Researcher: The target is the KH type-2 domain of small ribosomal subunit protein uS3 from Desulfitobacterium hafniense: VRKFVKTKLQQAGVPKVEIERAANRVKVSIYAAKPGIVIGRGGTEVENLRKQLEAMTGKQVAVNIVEVK

The starting binder is a nanobody: QVQLQESGGGLVQAGDSLRLSCAASGRAANAKVTGWFRQAPGKEREFVAGIDSRGTIAHYADFVKGRFTISRDNVKNTVYLQMNSLKPEDTAVYYCAAQDTADGWDNPGEYDYWGQGTQVTVSS

Here is the predicted structure of the unmutated complex.
Amino acid sequence: VRKFVKTKLQQAGVPKVEIERAANRVKVSIYAAKPGIVIGRGGTEVENLRKQLEAMTGKQVAVNIVEVK
Amino acid sequence: QVQLQESGGGLVQAGDSLRLSCAASGRAANAKVTGWFRQAPGKEREFVAGIDSRGTIAHYADFVKGRFTISRDNVKNTVYLQMNSLKPEDTAVYYCAAQDTADGWDNPGEYDYWGQGTQVTVSS
């Protein structure tokens, strides 16, 4: 999961990805220099990412995008 | 009339916690993004955190540093900002805002609905 996110979002400047697991959920925190690239117009890029992570993990995924700088 | 109403502000000491609530009604209850902004005297309104309509995507400003958590309860149409480890520099009026587009989550110009604000004061 961490490697996949870093590779996919390399252009957004992601120095750090944290993963928290609780019960039937996974929370992925993405630290990004350019959060707008992670989110995408209308939120479509981050929603696509969330769905991909759900497919990979088989769990419900929440995504936090934390601006760094 | 008023479609977003904040509550939960008050006077606290450094290190304390507060939870702000934002109750949405009317068209604001169907917004795609709801966010919190804050404004200290003499400063520009600045983005604190935002959350999507399902509560599955959140975005935080860099100064939050893990201290605040945004969440929502879609049964009550209410968005919360849990503020922990409060500092005097967090003193501001906190505004709830909502937008229909999900573009520019940190840009106040993209928000169509605004609450009247709730004062948070953190003393040392």

Where do they meet?

Modeller: All the structures and binding outcomes here are computed predictions, not laboratory measurements. Residues are numbered sequentially along each chain, without an antibody scheme.

The binder's CDR2 and adjoining framework lie along a target strand, with Thr56, Ala58 and Tyr60 making backbone hydrogen bonds to target Val63, Ile65 and Glu67. Binder Ile57 rests against target Val46, Arg50 and Val63, and binder His59 against target Pro35, Ile39 and Ile65. Binder Arg54 forms a salt bridge with target Glu47, while CDR3 meets the target's Ile39 and its glycine-rich loop, Gly40 to Gly43.

Researcher: What does mutating the binder's alanine 102 to glycine do?

Modeller: Predicted affinity rises. In CDR3, Ala102 sits against target Gly42, whereas glycine lightly brushes Ile39, Gly40, Gly42 and Gly43. Losing the methyl may let the two loops settle together more easily. This mutant becomes the parent sequence, on which further mutations are made.

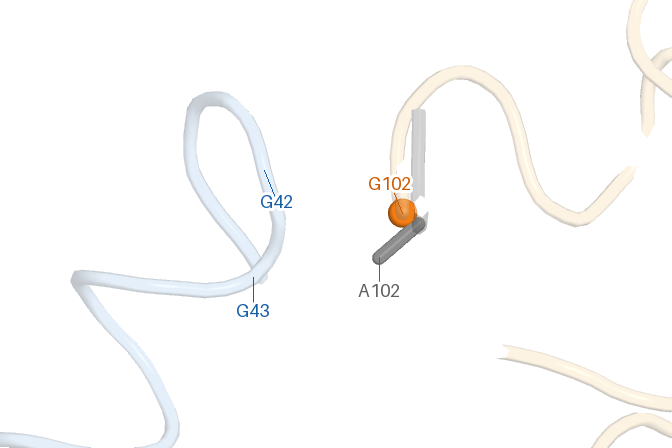
Alanine 102 to glycine beside target Gly42 and Gly43, with the old side chain gray, the new residue orange and the target blue. These views use one predicted model apiece and draw its polar contacts as dashes; a bond that most other predictions lack is treated as absent in the text.

Researcher: And glycine 102 to lysine?

Modeller: Predicted affinity falls sharply, so glycine stays. Lysine presses on target Gly42 and Gly43, while binder Arg54 loses its salt bridge and Ile57 loses contact with target Arg50 and Val63. A long side chain against this loop may push CDR2 out of position.

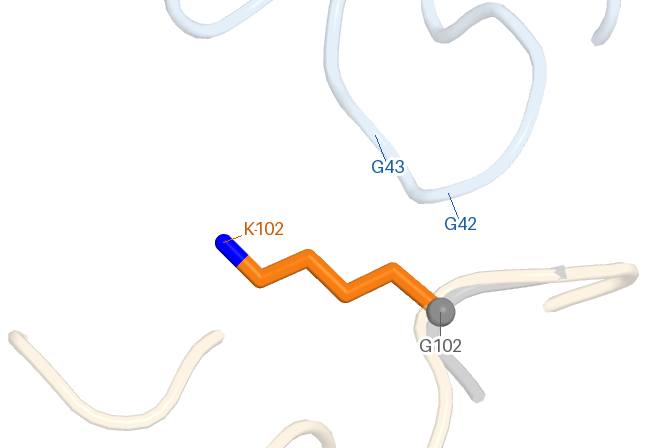
Glycine 102 to lysine, with target Gly42 and Gly43.

Researcher: What about threonine 56 to leucine, in CDR2?

Modeller: It ranks higher and is carried forward. The backbone hydrogen bond to target Val63 remains, and leucine adds packing on target Arg50, probably using the hydrocarbon part of that side chain. Binder Asp52 also stops sitting close to the like charge of target Glu47, although Ile57 gives up its contacts with target Arg50 and Val63.

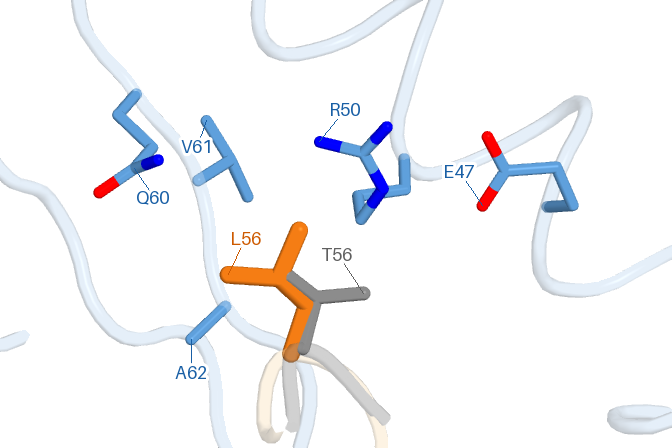
Threonine 56 to leucine, near target Glu47, Arg50 and Ala62.

Researcher: Next door, how does isoleucine 57 to histidine fare?

Modeller: Predicted affinity is much lower. In the parent sequence, Ile57 leans only on target Val46; histidine reaches Glu47, Arg50 and Val63 as well. Touching more residues need not help, and a polar ring probably suits this partly hydrophobic spot between helix and strand poorly.

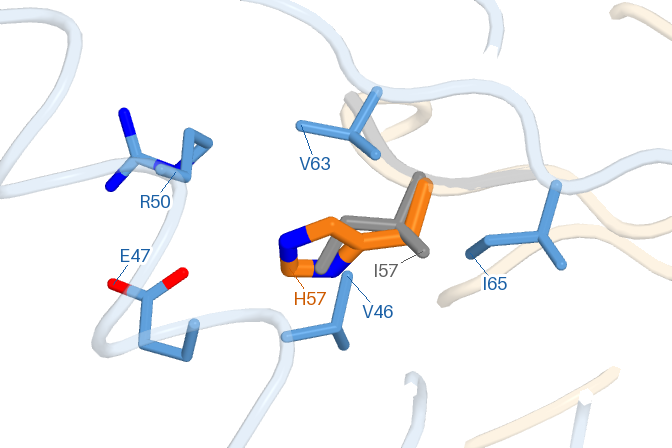
Isoleucine 57 to histidine, among target Val46, Glu47, Arg50 and Val63.

Researcher: Suppose valine 33 to leucine, glycine 102 to glutamate and glycine 109 to alanine come together?

Modeller: That mutant ranks lower. Glu102 lies against target Gly42, replacing glycine's light contacts, while binder positions 33 in CDR1 and 109 in CDR3 have no lasting target contact before or after. Crowding at the loop is plausible, but the three effects cannot be separated.

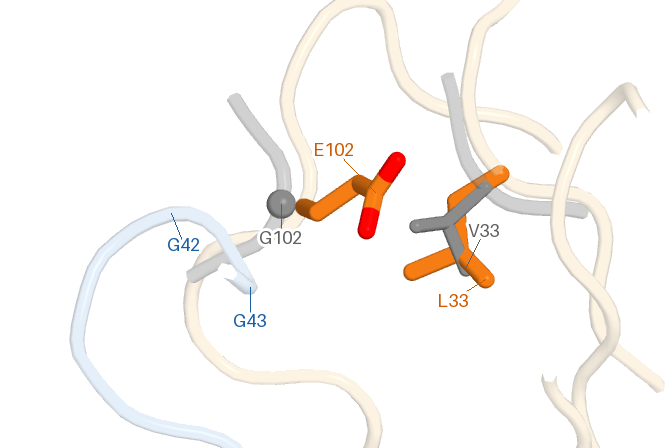
Glycine 102 to glutamate and valine 33 to leucine, with target Gly42 and Gly43.

Researcher: What happens with threonine 101 to serine?

Modeller: Predicted affinity is about the same, and the parent sequence keeps threonine. Either residue only grazes target Gly42, so threonine's methyl seems to matter little at this CDR3 position.

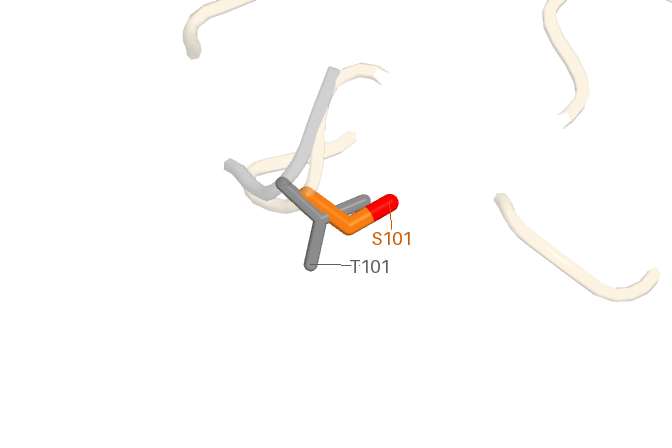
Threonine 101 to serine, with no target residue near enough to draw.

Researcher: And arginine 54 to threonine?

Modeller: The ranking hardly moves, so arginine stays. Threonine gives up the salt bridge with target Glu47 but also escapes the nearby positive charge of target Arg50, and these may roughly cancel. Elsewhere, binder Leu56 gains contact with target Ala62 and Ile57 with target Glu47, while binder Asp52 again approaches that glutamate's like charge.

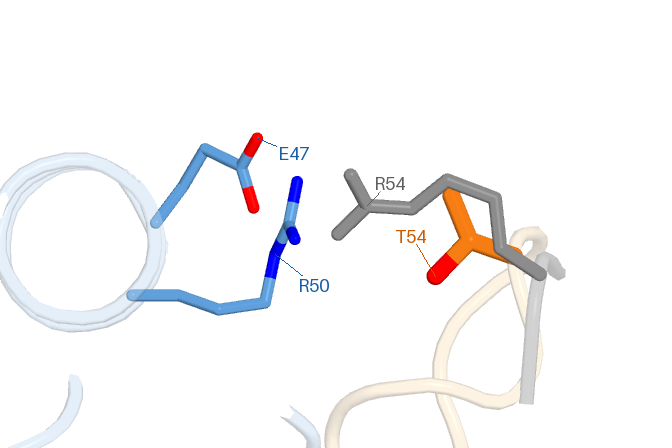
Arginine 54 to threonine, with target Glu47 and Arg50.

Researcher: How about alanine 58 to threonine, glycine 102 to alanine and aspartate 112 to leucine?

Modeller: Predicted affinity is higher, and all three enter the parent sequence. Thr58 keeps the backbone bonds to target Val63 and Ile65 and adds a hydrogen bond to Asn64, which alanine's side chain cannot offer. Ala102 rests on target Gly42 again, and position 112 in CDR3 has no steady target contact either way. The new bond is an appealing explanation, since alanine at 102 earlier ranks below glycine, but this mutant does not isolate it.

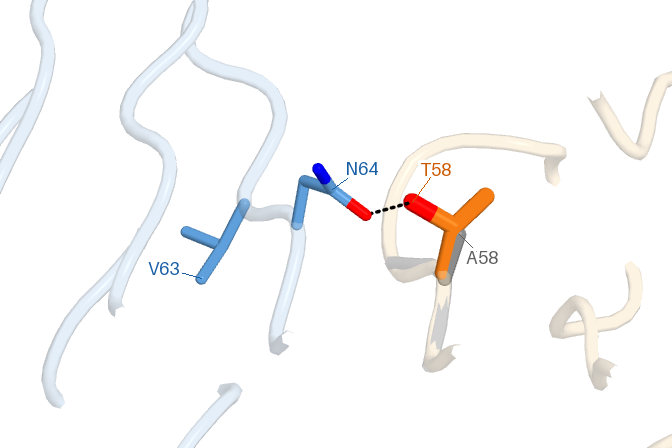
Alanine 58 to threonine, beside target Val63 and Asn64.

Researcher: What does leucine 56 to glutamate give?

Modeller: A large fall in predicted affinity. Glutamate keeps the backbone bond and the packing on target Arg50, and even forms a salt bridge with it. However, it also sits near the negative charge of target Glu47, and binder His59 loses its hydrogen bond to the target's Ile65 backbone. Repulsion and the cost of drawing a charge out of water may outweigh the bridge.

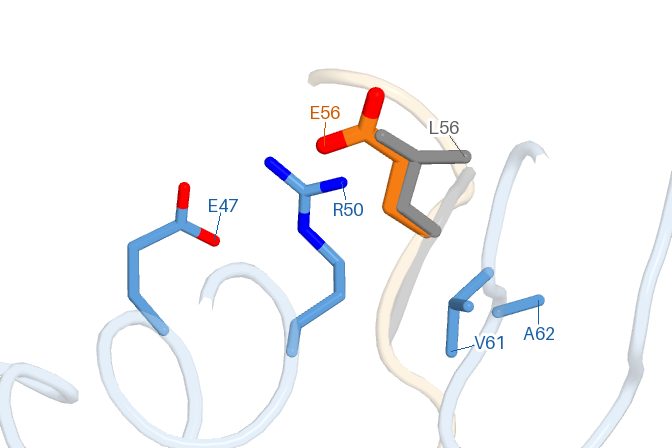
Leucine 56 to glutamate, near target Glu47 and Arg50.

Researcher: And arginine 54 to lysine?

Modeller: It ranks lower. Lysine stays close to target Arg50 but makes no salt bridge with Glu47. It appears to keep the repulsion without the compensation, whereas threonine sheds both.

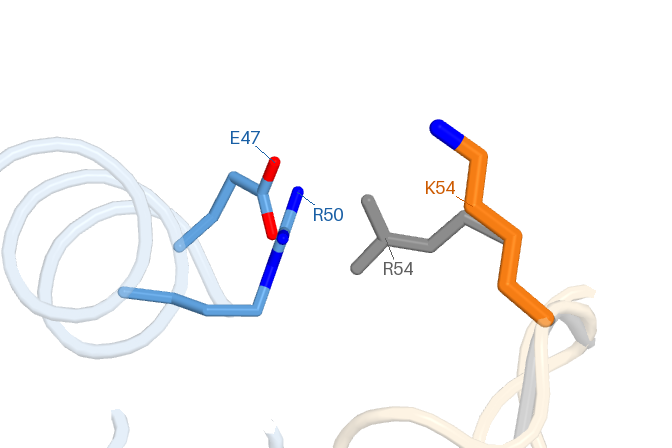
Arginine 54 to lysine, with target Glu47 and Arg50.

Researcher: Take threonine 58 to isoleucine, histidine 59 to asparagine and threonine 101 to valine. What follows?

Modeller: Predicted affinity falls steeply. Ile58 keeps the strand pairing but touches target Asn64 without hydrogen bonding to it, and binder Tyr60 loses contact with that residue. Asn59 retains only target Ile39, giving up Pro35 and both interactions with Ile65. Val101 no longer brushes the target loop, though binder Ala102 gains a backbone bond to its Gly43. The losses along the strand look costly, but no single mutation can take the blame.

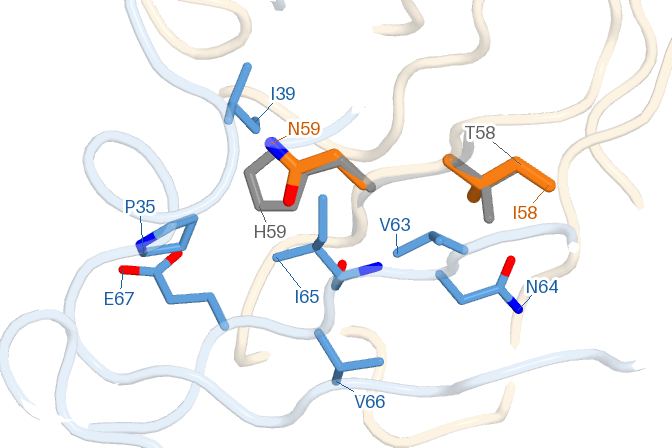
Histidine 59 to asparagine and threonine 58 to isoleucine, with target Pro35, Ile39, Asn64 and Ile65.

Researcher: What about threonine 101 to valine alone?

Modeller: Predicted affinity is lower, though by less than in the triple mutant. Only a faint contact with target Gly42 disappears, which hardly explains it. Since serine is tolerated and valine is about threonine's size, the hydroxyl may matter, perhaps for the shape of CDR3.

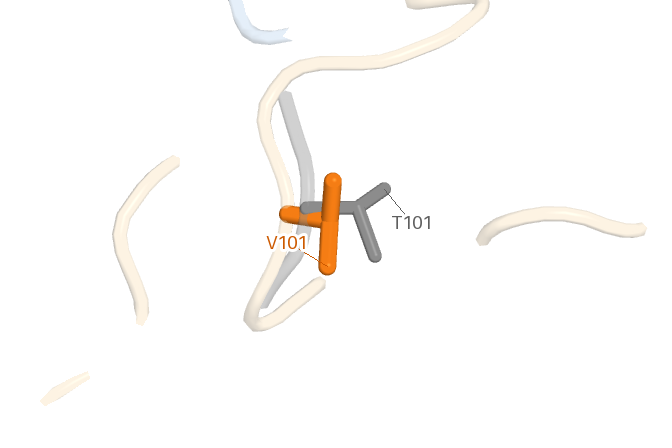
Threonine 101 to valine, with no target residue close enough to show.

Researcher: And valine 33 to leucine with threonine 58 to alanine and alanine 102 to arginine?

Modeller: This mutant ranks far lower. Ala58 loses the hydrogen bond to target Asn64, and Arg102 trades packing on target Gly42 for glancing contacts with Gly42, Gly43 and Val46. Leu33 makes no steady contact, while binder Leu56 picks up target Gln60. Both the missing bond and the bulk at 102 could contribute.

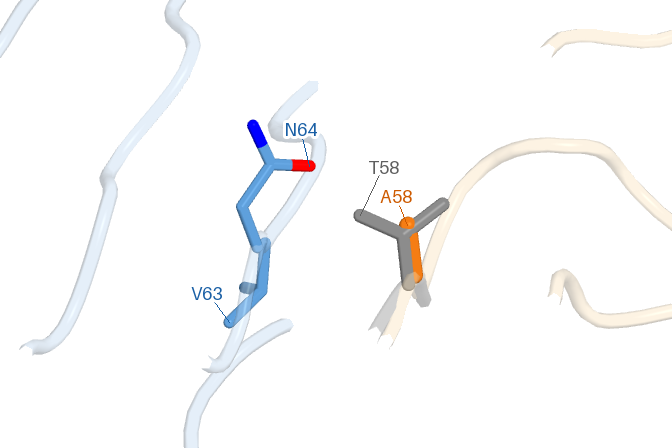
Threonine 58 to alanine, beside target Val63 and Asn64.

Researcher: How does alanine 102 to leucine do?

Modeller: Predicted affinity falls. Leucine covers target Gly43 as well as Gly42, and binder Leu56 reaches target Gln60, but His59 comes away from target Ile39. As with lysine, a bigger residue here alters CDR2 contacts, suggesting that size is a problem even without charge.

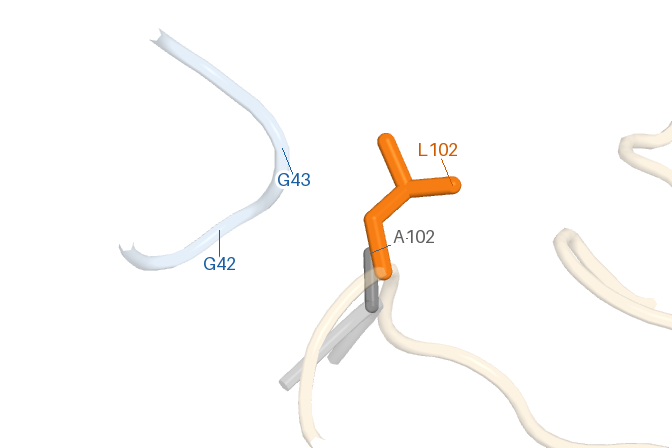
Alanine 102 to leucine, with target Gly42 and Gly43.

Researcher: What of arginine 54 to glutamine, isoleucine 57 to tyrosine and aspartate 103 to leucine?

Modeller: It ranks much lower. The binder cannot be placed reliably on the target, so its contacts cannot be read. In the parent sequence, these positions supply the bridge to target Glu47, the packing around Val46 and a hydrogen bond to the Gly42 backbone. Disturbing all three may be too much.

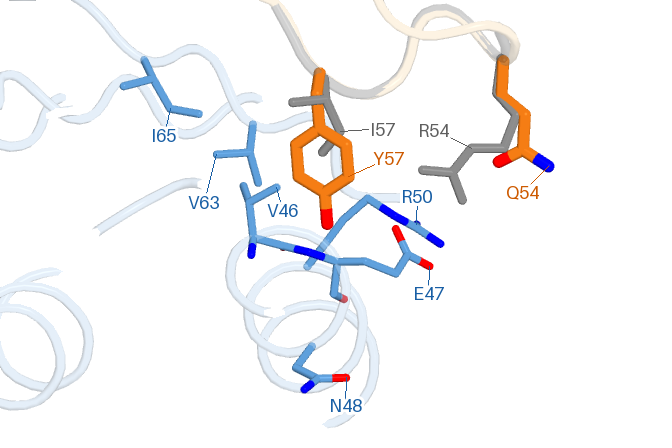
Isoleucine 57 to tyrosine and arginine 54 to glutamine, laid onto the parent sequence's pose near target Val46, Glu47, Arg50 and Val63.

Researcher: And arginine 54 to glutamine with leucine 56 to tyrosine and aspartate 103 to glutamate?

Modeller: Predicted affinity is far lower. Gln54 loses steady contact with the target. Tyr56 keeps leucine's interactions and adds packing and a hydrogen bond with target Gln60, while Glu103 keeps the bond to target Gly42 and also touches Arg41. These contacts do not explain the fall, especially as threonine at 54 loses the salt bridge harmlessly.

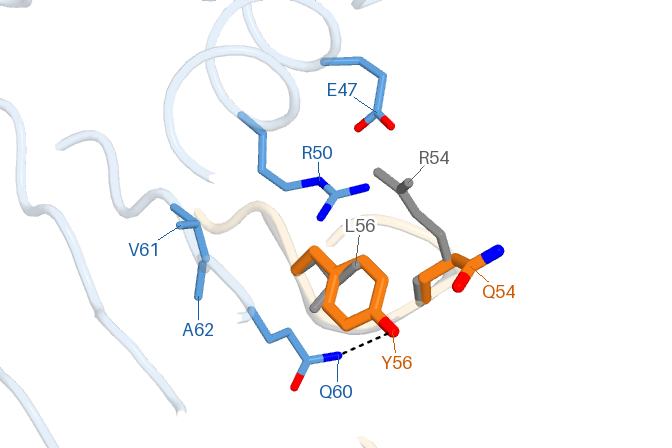
Leucine 56 to tyrosine and arginine 54 to glutamine, with target Glu47, Arg50 and Gln60.

Researcher: What comes of isoleucine 57 to methionine, histidine 59 to valine and alanine 102 to histidine?

Modeller: Predicted affinity falls a long way. Met57 holds target Val46 but swaps Arg50 and Val63 for Glu47. Val59 retains only the packing on target Ile65, and its side chain cannot hydrogen bond. His102 puts a ring against target Gly42 and Gly43. Binder Leu56 gains contact with target Gln60, and Asp62 a backbone hydrogen bond with target Glu67, apparently too little to offset the combined changes.

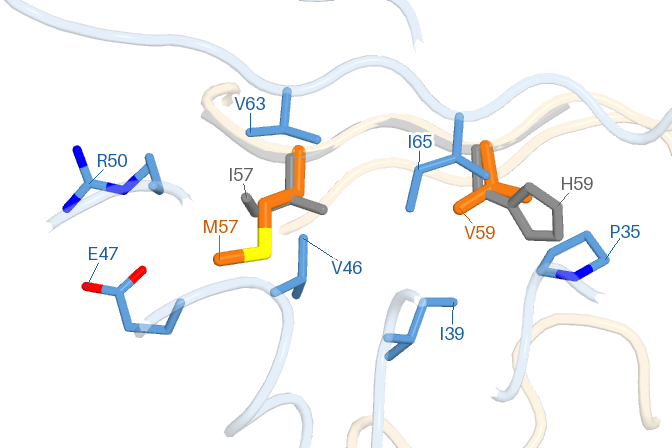
Histidine 59 to valine and isoleucine 57 to methionine, among target Pro35, Ile39, Val46 and Ile65.

Researcher: And leucine 56 to glycine?

Modeller: It ranks far below the parent sequence. The backbone bond to target Val63 survives, but the packing on Arg50 goes, and binder Asp52 comes close to the like charge of target Glu47. Backbone pairing alone seems insufficient, and glycine's flexibility may also loosen the strand.

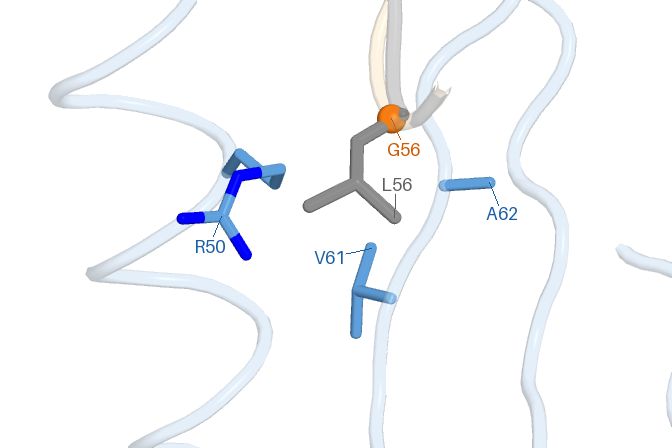
Leucine 56 to glycine, near target Arg50, Val61 and Ala62.

Researcher: How about isoleucine 57 to methionine, threonine 58 to tyrosine and histidine 59 to methionine?

Modeller: Predicted affinity is sharply lower. Met57 keeps only target Val46, and Met59 only target Pro35. Tyr58 preserves the backbone pairing but lies against target Asn64 without the hydrogen bond. Although binder Leu56 gains target Gln60, thinner packing and two lost hydrogen bonds probably weigh more.

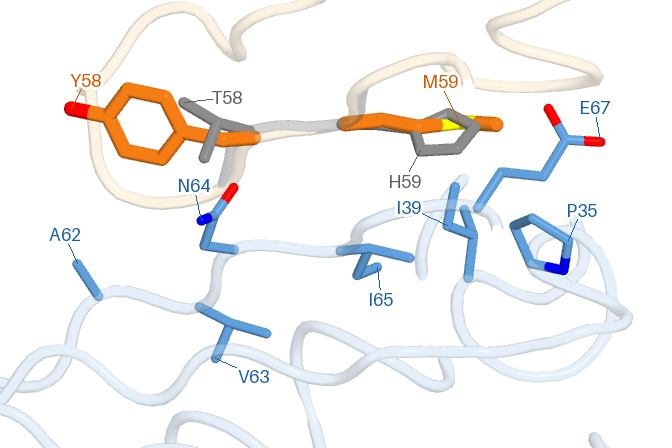
Histidine 59 to methionine and threonine 58 to tyrosine, with target Pro35, Ile39, Asn64 and Ile65.

Researcher: Which design ranks highest overall?

Modeller: The one carrying threonine 56 to leucine, alanine 58 to threonine and aspartate 112 to leucine, with position 102 back at alanine. Its predicted affinity is far higher than the starting binder's, and its interface is modelled with confidence. Its sequence is: QVQLQESGGGLVQAGDSLRLSCAASGRAANAKVTGWFRQAPGKEREFVAGIDSRGLITHYADFVKGRFTISRDNVKNTVYLQMNSLKPEDTAVYYCAAQDTADGWDNPGEYLYWGQGTQVTVSS

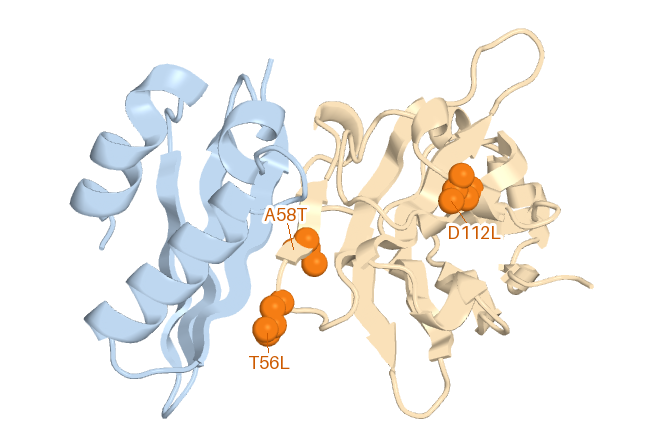
The final complex, with the target pale blue, the binder pale orange and side chains that differ from the start as orange spheres.

Researcher: So what does this target want from a binder?

Modeller: The predictions favor a strand whose backbone, at binder positions 56, 58 and 60, pairs with target Val63, Ile65 and Glu67. Along it, they favor leucine at 56 against target Arg50, isoleucine at 57 by Val46, and histidine at 59, which both packs on the target's Pro35, Ile39 and Ile65 patch and hydrogen bonds to its backbone. Threonine at 58 offers a small polar partner for target Asn64. The evidence for 58 and 59 comes only from combined mutations, and Leu112 has no demonstrated role.

In CDR3, they favor glycine or alanine at 102 and a small hydroxyl side chain at 101, with Asp103 bonding to target Gly42 and Trp105 resting on target Ile39. Position 54 accepts arginine or threonine. The predictions argue against bulk at 102, glycine at 56 and histidine at 57. They also disfavor lysine at 54 and glutamate at 56, probably because target Glu47 and Arg50 are so close that a charge attracted to one can be repelled by the other.